# Designing a nanobody against a Staphylothermus UPF0113 protein

The target is a UPF0113 domain-containing protein from Staphylothermus.

Target sequence: MSIKHKLKISFGKLSRKHKDSLFSYVRNILGVDPIKYLSNDLYYVCLNRNCFISNGAGKYYRLTMLYKGVWIGVIIDNKPYLSPEIYEKIYHDIGTYRAAIIVGEKGVKNFLYGNDVLEQSIIAEYPPLDQPVAVIDNLDGKVIGVAKRWDVRGKIYRNIYDLGIFLRIWG

Starting nanobody, numbered sequentially along its chain: QVQLQESGGGLVQAGGSLRLSCAASGNISSFYFVGWYRQAPGKEREFVAAILSYDITLYADSVKGRFTISRDNAKNTVYLQMNSLKPEDTAVYYCASDFGRYWGQGTQVTVSS

Predicted structure:
Amino acid sequence: MSIKHKLKISFGKLSRKHKDSLFSYVRNILGVDPIKYLSNDLYYVCLNRNCFISNGAGKYYRLTMLYKGVWIGVIIDNKPYLSPEIYEKIYHDIGTYRAAIIVGEKGVKNFLYGNDVLEQSIIAEYPPLDQPVAVIDNLDGKVIGVAKRWDVRGKIYRNIYDLGIFLRIWG
Amino acid sequence: QVQLQESGGGLVQAGGSLRLSCAASGNISSFYFVGWYRQAPGKEREFVAAILSYDITLYADSVKGRFTISRDNAKNTVYLQMNSLKPEDTAVYYCASDFGRYWGQGTQVTVSS
Repeated sequence: MSIKHKLKISFGKLSRKHKDSLFSYVRNILGVDPIKYLSNDLYYVCLNRNCFISNGAGKYYRLTMLYKGVWIGVIIDNKPYLSPEIYEKIYHDIGTYRAAIIVGEKGVKNFLYGNDVLEQSIIAEYPPLDQPVAVIDNLDGKVIGVAKRWDVRGKIYRNIYDLGIFLRIWG
Repeated sequence: QVQLQESGGGLVQAGGSLRLSCAASGNISSFYFVGWYRQAPGKEREFVAAILSYDITLYADSVKGRFTISRDNAKNTVYLQMNSLKPEDTAVYYCASDFGRYWGQGTQVTVSS
């Protein structure tokens, strides 16, 4: 019964606090105009405590997760983070990475199972690194989630979210 | 606009096998993931299986060991091999991508006792 607990779904307009946090991150950490990549009107749909953020208004869809518009971000532990799609659009436009780590195959596989990124898996780091970073697959340049550096002996980036997290919640 | 089309459903006896296909109009390797969901009469739609980068796979507990999801990027298709089918597997099976952003129309699987 534990993993089959009923899915609690909620939705609404993204709070000003969360919107401002995303805008500030894009402007100050990634160094680009947030209006180009984000929308003034942002909405959330939560599956229990974890949420999608998008720019398409819509009602709760018990059988679907993303509905209209662009996948803007997620909310994990009441903090907003950019989606892989938004990171990739920014990196494509500026021709480089910022706030990012490049990870090798073993690290990618472990990360997609929900594990942290360990130092031996890191191929490259793109500052700033004291902020949430995009985790990038070295093979194809895709963003597969977000991590945050844990300042202990050796470089470890704690998994904030990865592409598999919402699939594990559904199951 | 991405379109997904399921095929391969049908009527099969318990213990039998079927292979479902999900063909995509866009490059299937560009999706963050592709998955299968099913909806039985009178029940809510439920997750069945998904395939991610590096062919990492996830399965619902009810199908582990019996179902296998796979991908053929050259054919732009995701497959669901369903073995040891049970009457409880009877449902409409839907292919979906990127957290339900794109859905197919569904294919019926009926498992007779």

All structures and outcomes here are computed, and none has been confirmed by experiment.

## Across the binding loops

Does S29->D + L52->F + S53->G reduce the binder's affinity?

Prediction: Yes, it reduces it. In the starting binder, S29 in CDR1 makes a backbone hydrogen bond to the target's K142. In CDR2, L52 rests against target residues L163 and L167, while S53 grazes L112. The variant has no reliable pose, so its contacts cannot explain the loss.

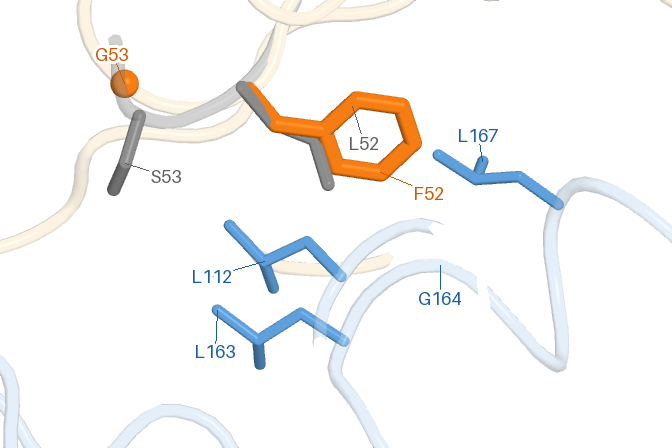
L52->F and S53->G overlaid on the earlier pose near target L112, L163 and L167, with old side chains gray, new ones orange and target residues blue. In every panel, a dashed line is a polar contact in that particular model; a bond that most other predictions lack is treated as absent in the text.

How does L58->K compare with the starting design?

Prediction: It probably outperforms it by far. Both side chains at this CDR2 position lie against the target's L167. Binder F33 and I56 gain contacts with target F166 and L167 respectively, while binder Y32 loses two hydrogen bonds. These changes do not clearly explain so large a gain. This design becomes the current lead.

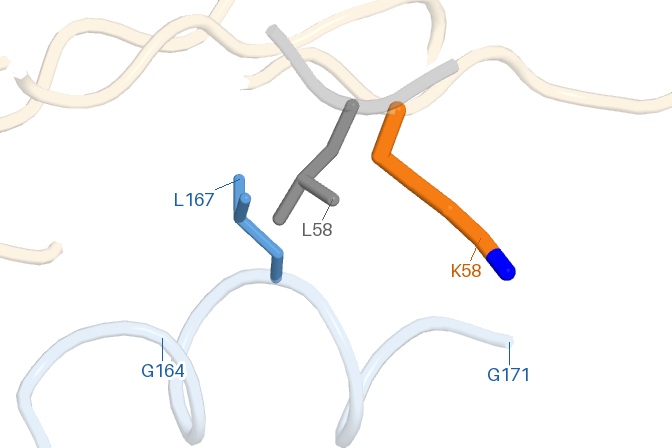
L58->K beside target G164, L167 and G171.

Is I51->P + L52->V + R101->K a gain, a loss or neutral for binding?

Prediction: A large loss. In the lead, binder I51 skims the target's L167, and binder L52 meets its L112, L163 and L167. R101 in CDR3 hydrogen-bonds to the backbone of target G69. The variant cannot be placed with confidence. Proline may distort the strand entering CDR2, but the three effects cannot be separated.

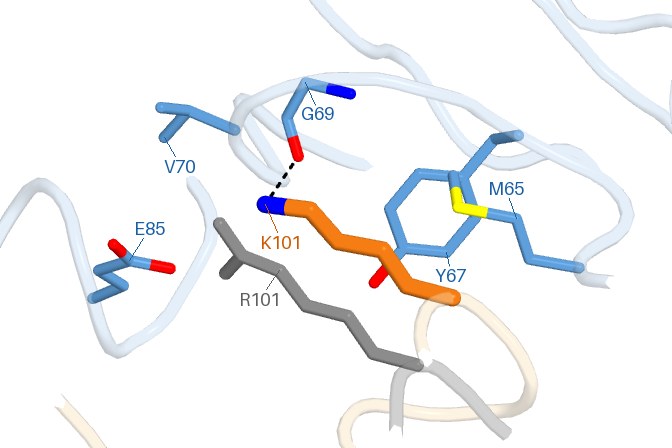
R101->K near target Y67, G69 and E85.

## CDR2 and the target's acidic patch

Would L52->I + S53->R + G100->L be a gain or a loss for binding?

Prediction: A gain. Where serine only brushed the target, binder R53 forms salt bridges with its D137 and D140 and lies along L112, K142 and I144. Binder I52 keeps target L163 and L167 but loses L112, and L100 in CDR3 makes only faint contact. The new charge pairing is a plausible cause, though it is not isolated here. All three substitutions enter the current lead.

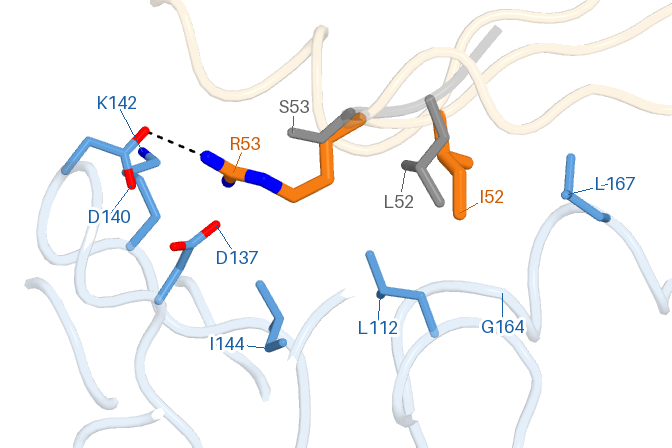
L52->I and S53->R with target L112, D137, D140, K142 and L167.

Does I52->L + Y54->R + I56->V leave binding better or worse?

Prediction: Better. Binder Y54 lay against the target's E105, V108 and K109 and hydrogen-bonded to D137. Arginine keeps that packing, forms salt bridges with E105 and D137, and hydrogen-bonds to N138, so a second positive charge seems to suit this patch. In a shifted pose, binder V56 sits against target K109, L112 and Y113, and the restored L52 meets target L112 and L163. The set is carried forward as the current lead.

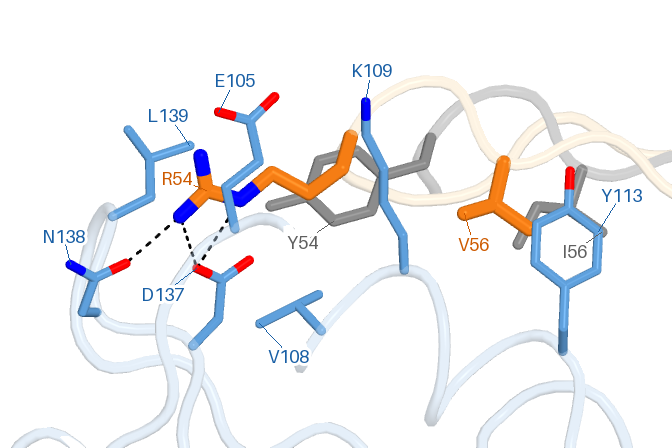
Y54->R and I56->V among target E105, K109, Y113, D137 and N138.

Does R53->Y reduce the binder's affinity?

Prediction: Yes, sharply. Tyrosine touches more of the target, including L112 and I144, but offers D137 and D140 hydrogen bonds in place of salt bridges. The pose also moves. Extra packing apparently cannot replace the charge.

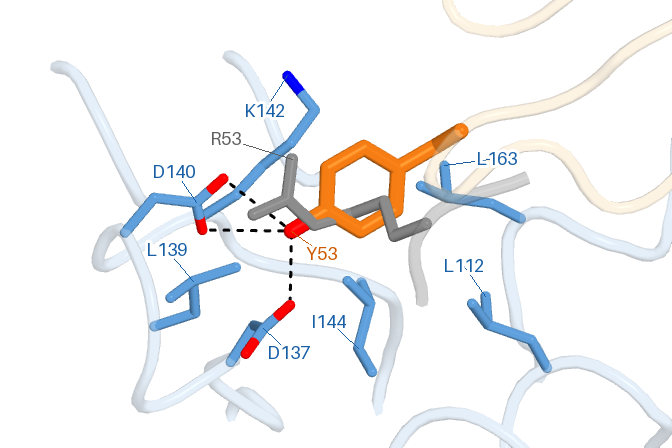
R53->Y facing target D137, D140, K142 and I144.

## Around the target's L163 and L167

How does Y32->L + F33->Y + L52->M compare with the current lead?

Prediction: It probably underperforms it by a wide margin. In CDR1, Y32 hydrogen-bonds to the target's E88 and leans on its K142 and L163; leucine keeps only K142. Binder Y33 retains phenylalanine's partners, target F166 and L167, and binder M52 trades target L112 for L167. Losing the tyrosine's bond may matter, but any of the three substitutions could contribute.

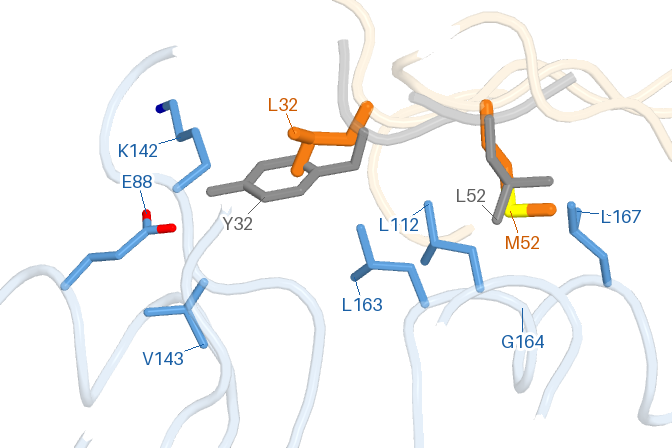
Y32->L and L52->M near target E88, K142, L163 and L167.

Is L52->N + R54->N + K58->H a gain, a loss or neutral for binding?

Prediction: A large loss. By now the lead's K58 forms a salt bridge with target D162 and hydrogen-bonds to the backbone of target L112. This design gives up that charge and the one on binder R54, and makes the hydrophobic position 52 polar. No dependable pose emerges, so blaming those changes remains an inference.

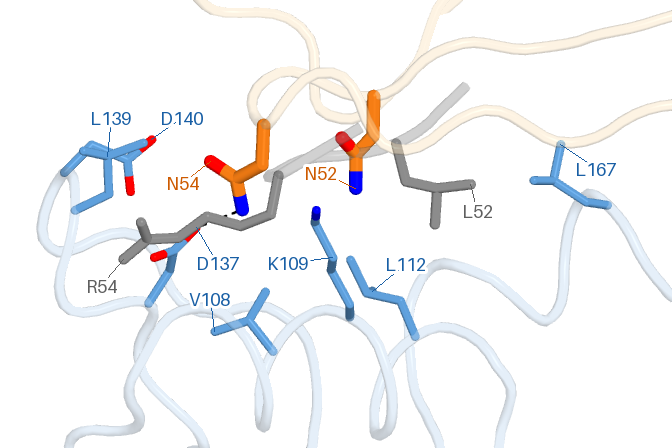
R54->N and L52->N near target K109, L112, D137 and L167.

Would F33->W be a gain or a loss for binding?

Prediction: A loss. Both rings sit against the target's F166 and L167. Tryptophan may be too bulky, but the contacts show no cause.

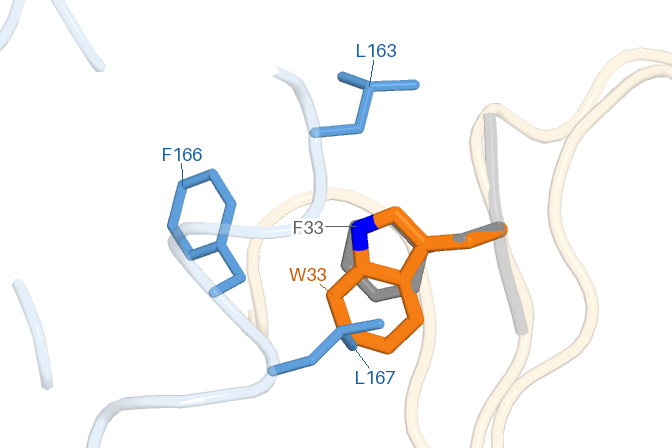
F33->W against target L163, F166 and L167.

## Along CDR2, from position 53 to 58

Does R53->G leave binding better or worse?

Prediction: Much worse. Glycine gives up the salt bridges to target D137 and D140 and scarcely reaches L112. The pose shifts, and binder K58 loses its bridge to target D162. Together with the tyrosine result, this suggests that position 53 needs its positive charge.

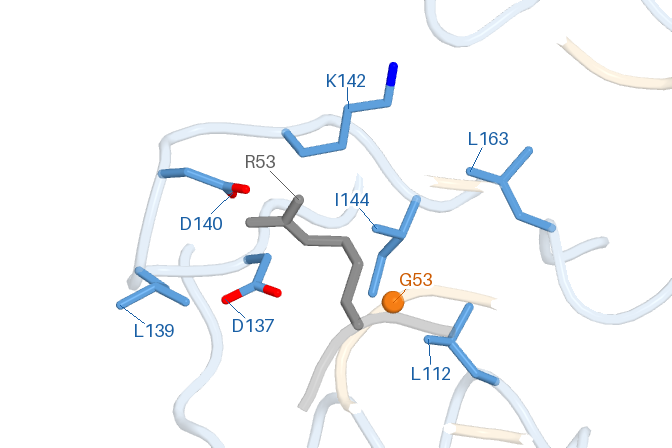
R53->G near target L112, D137, D140 and K142.

Does T57->Y + K58->E + R101->H reduce the binder's affinity?

Prediction: Yes, it reduces it. Binder position 57 keeps its backbone hydrogen bond to target Y113. Binder E58 finds a new salt bridge with target R168 but loses lysine's bonds to D162 and L112. Binder H101 drops arginine's bridge to target E85. The one new pairing seems not to cover these losses.

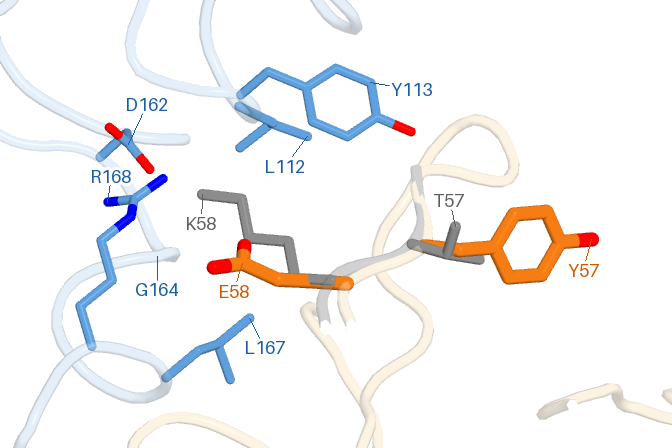
K58->E and T57->Y beside target Y113, D162, L167 and R168.

How does R54->Y + V56->I + K58->L compare with the current lead?

Prediction: It probably falls far short. All three positions return to their starting residues. Much of the packing survives, but the salt bridges from binder position 54 to target E105 and D137 disappear, as does the one from position 58 to target D162. Binder I56 has the same neighbours as valine. Lost charge is a likely contributor, though its share is unknown.

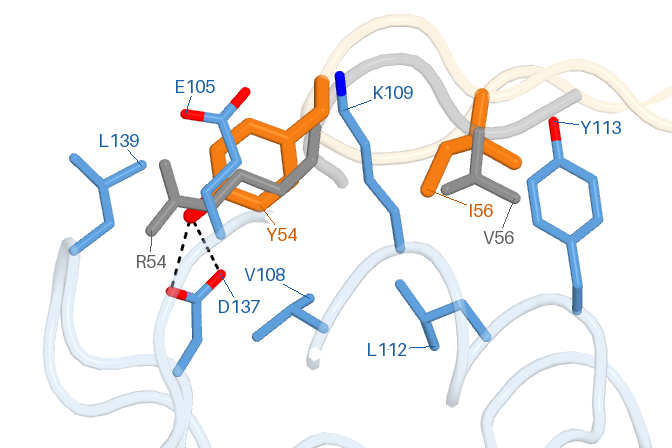
R54->Y and V56->I with target E105, K109, Y113 and D137.

Is V56->I a gain, a loss or neutral for binding?

Prediction: A large loss. Isoleucine still meets the target's K109, L112 and Y113, but binder T57 loses its backbone bond to target Y113, and binder K58 its bridge to target D162. Earlier leads carried isoleucine, yet in this version of the loop its extra carbon may nudge the neighbours out of place. That could also account for part of the previous loss.

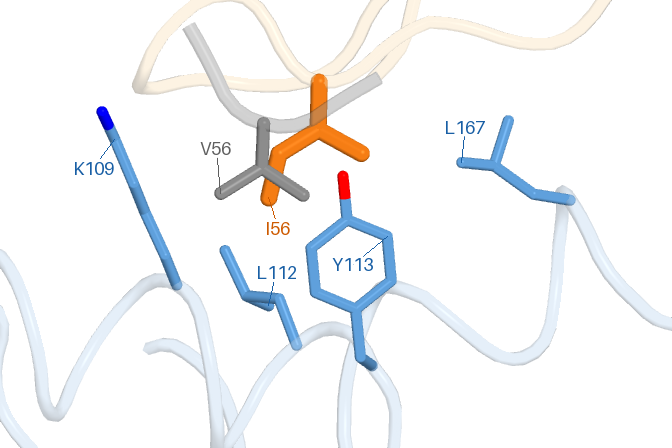
V56->I against target K109, L112 and Y113.

## Around the target's E85 and E88

Would A50->S + Y59->S + R101->G be a gain or a loss for binding?

Prediction: A large loss. In CDR2, A50 fits against the target's L167, whereas serine hardly touches it, and position 59 loses a faint contact with target R168. Glycine at binder position 101 removes the salt bridge to target E85, and the pose changes. Both hydrophobic and charged contacts suffer, so no single substitution can be blamed.

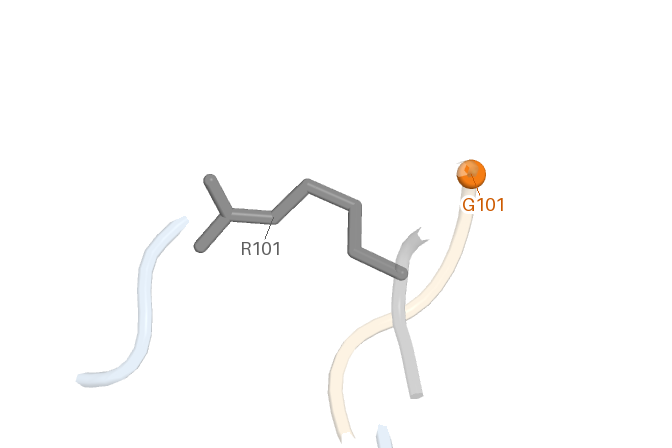
R101->G, with the old binder overlaid on the new pose and no target residue close enough to draw.

Does Y32->E leave binding better or worse?

Prediction: Much worse. Glutamate makes no lasting contact, forfeiting tyrosine's hydrogen bond to the target's E88 and its packing against K142 and L163. A short acidic side chain probably cannot span this site and may be repelled by E88.

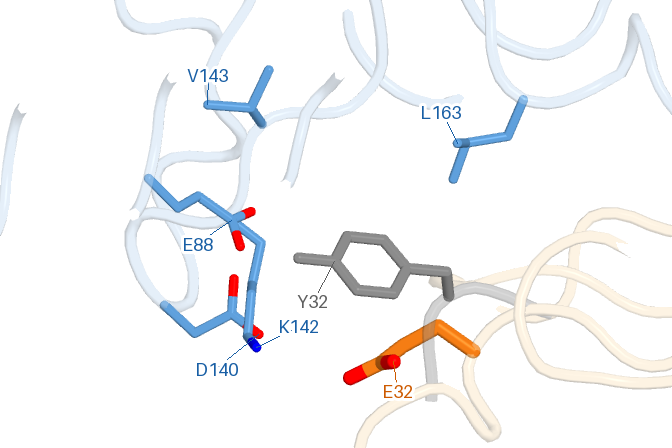
Y32->E near target E88, K142 and L163.

## What this target wants from a binder

The best design carries S53->R + Y54->R + I56->V + L58->K + G100->L. It is predicted to bind far better than the start, with a confidently modelled interface.

Final sequence: QVQLQESGGGLVQAGGSLRLSCAASGNISSFYFVGWYRQAPGKEREFVAAILRRDVTKYADSVKGRFTISRDNAKNTVYLQMNSLKPEDTAVYYCASDFLRYWGQGTQVTVSS

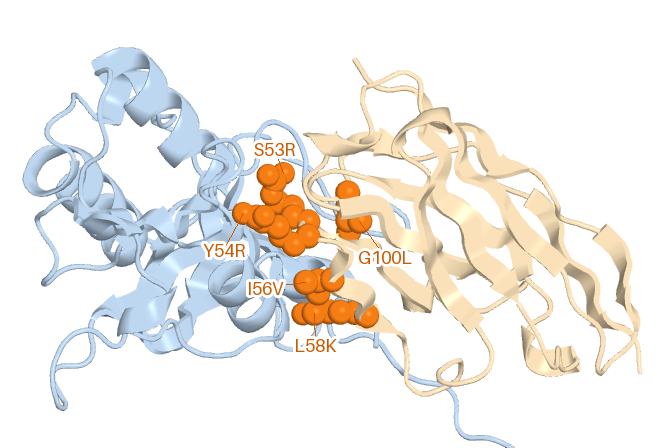
The final complex, with the target pale blue, the binder pale orange and side chains that differ from the start as orange spheres.

The predictions favor positive side chains facing the target's acidic residues. Binder R53 pairs with target D137 and D140, binder R54 with target E105 and D137, and binder K58 with target D162. Single substitutions support positions 53 and 58. The case for R54, and for R101 opposite target E85, rests on combined changes.

They also favor closely fitting hydrophobic residues. Binder F33, A50, L52, F99 and L100 together cover the target's L163, F166, L167 and W170, and binder V56 suits the helix carrying target K109, L112 and Y113. Tyrosine at binder position 32 supplies both packing and a hydrogen bond to target E88.

The changes to avoid, by these predictions, are removing the charge at position 53, making position 32 acidic, and enlarging F33 to tryptophan or V56 to isoleucine.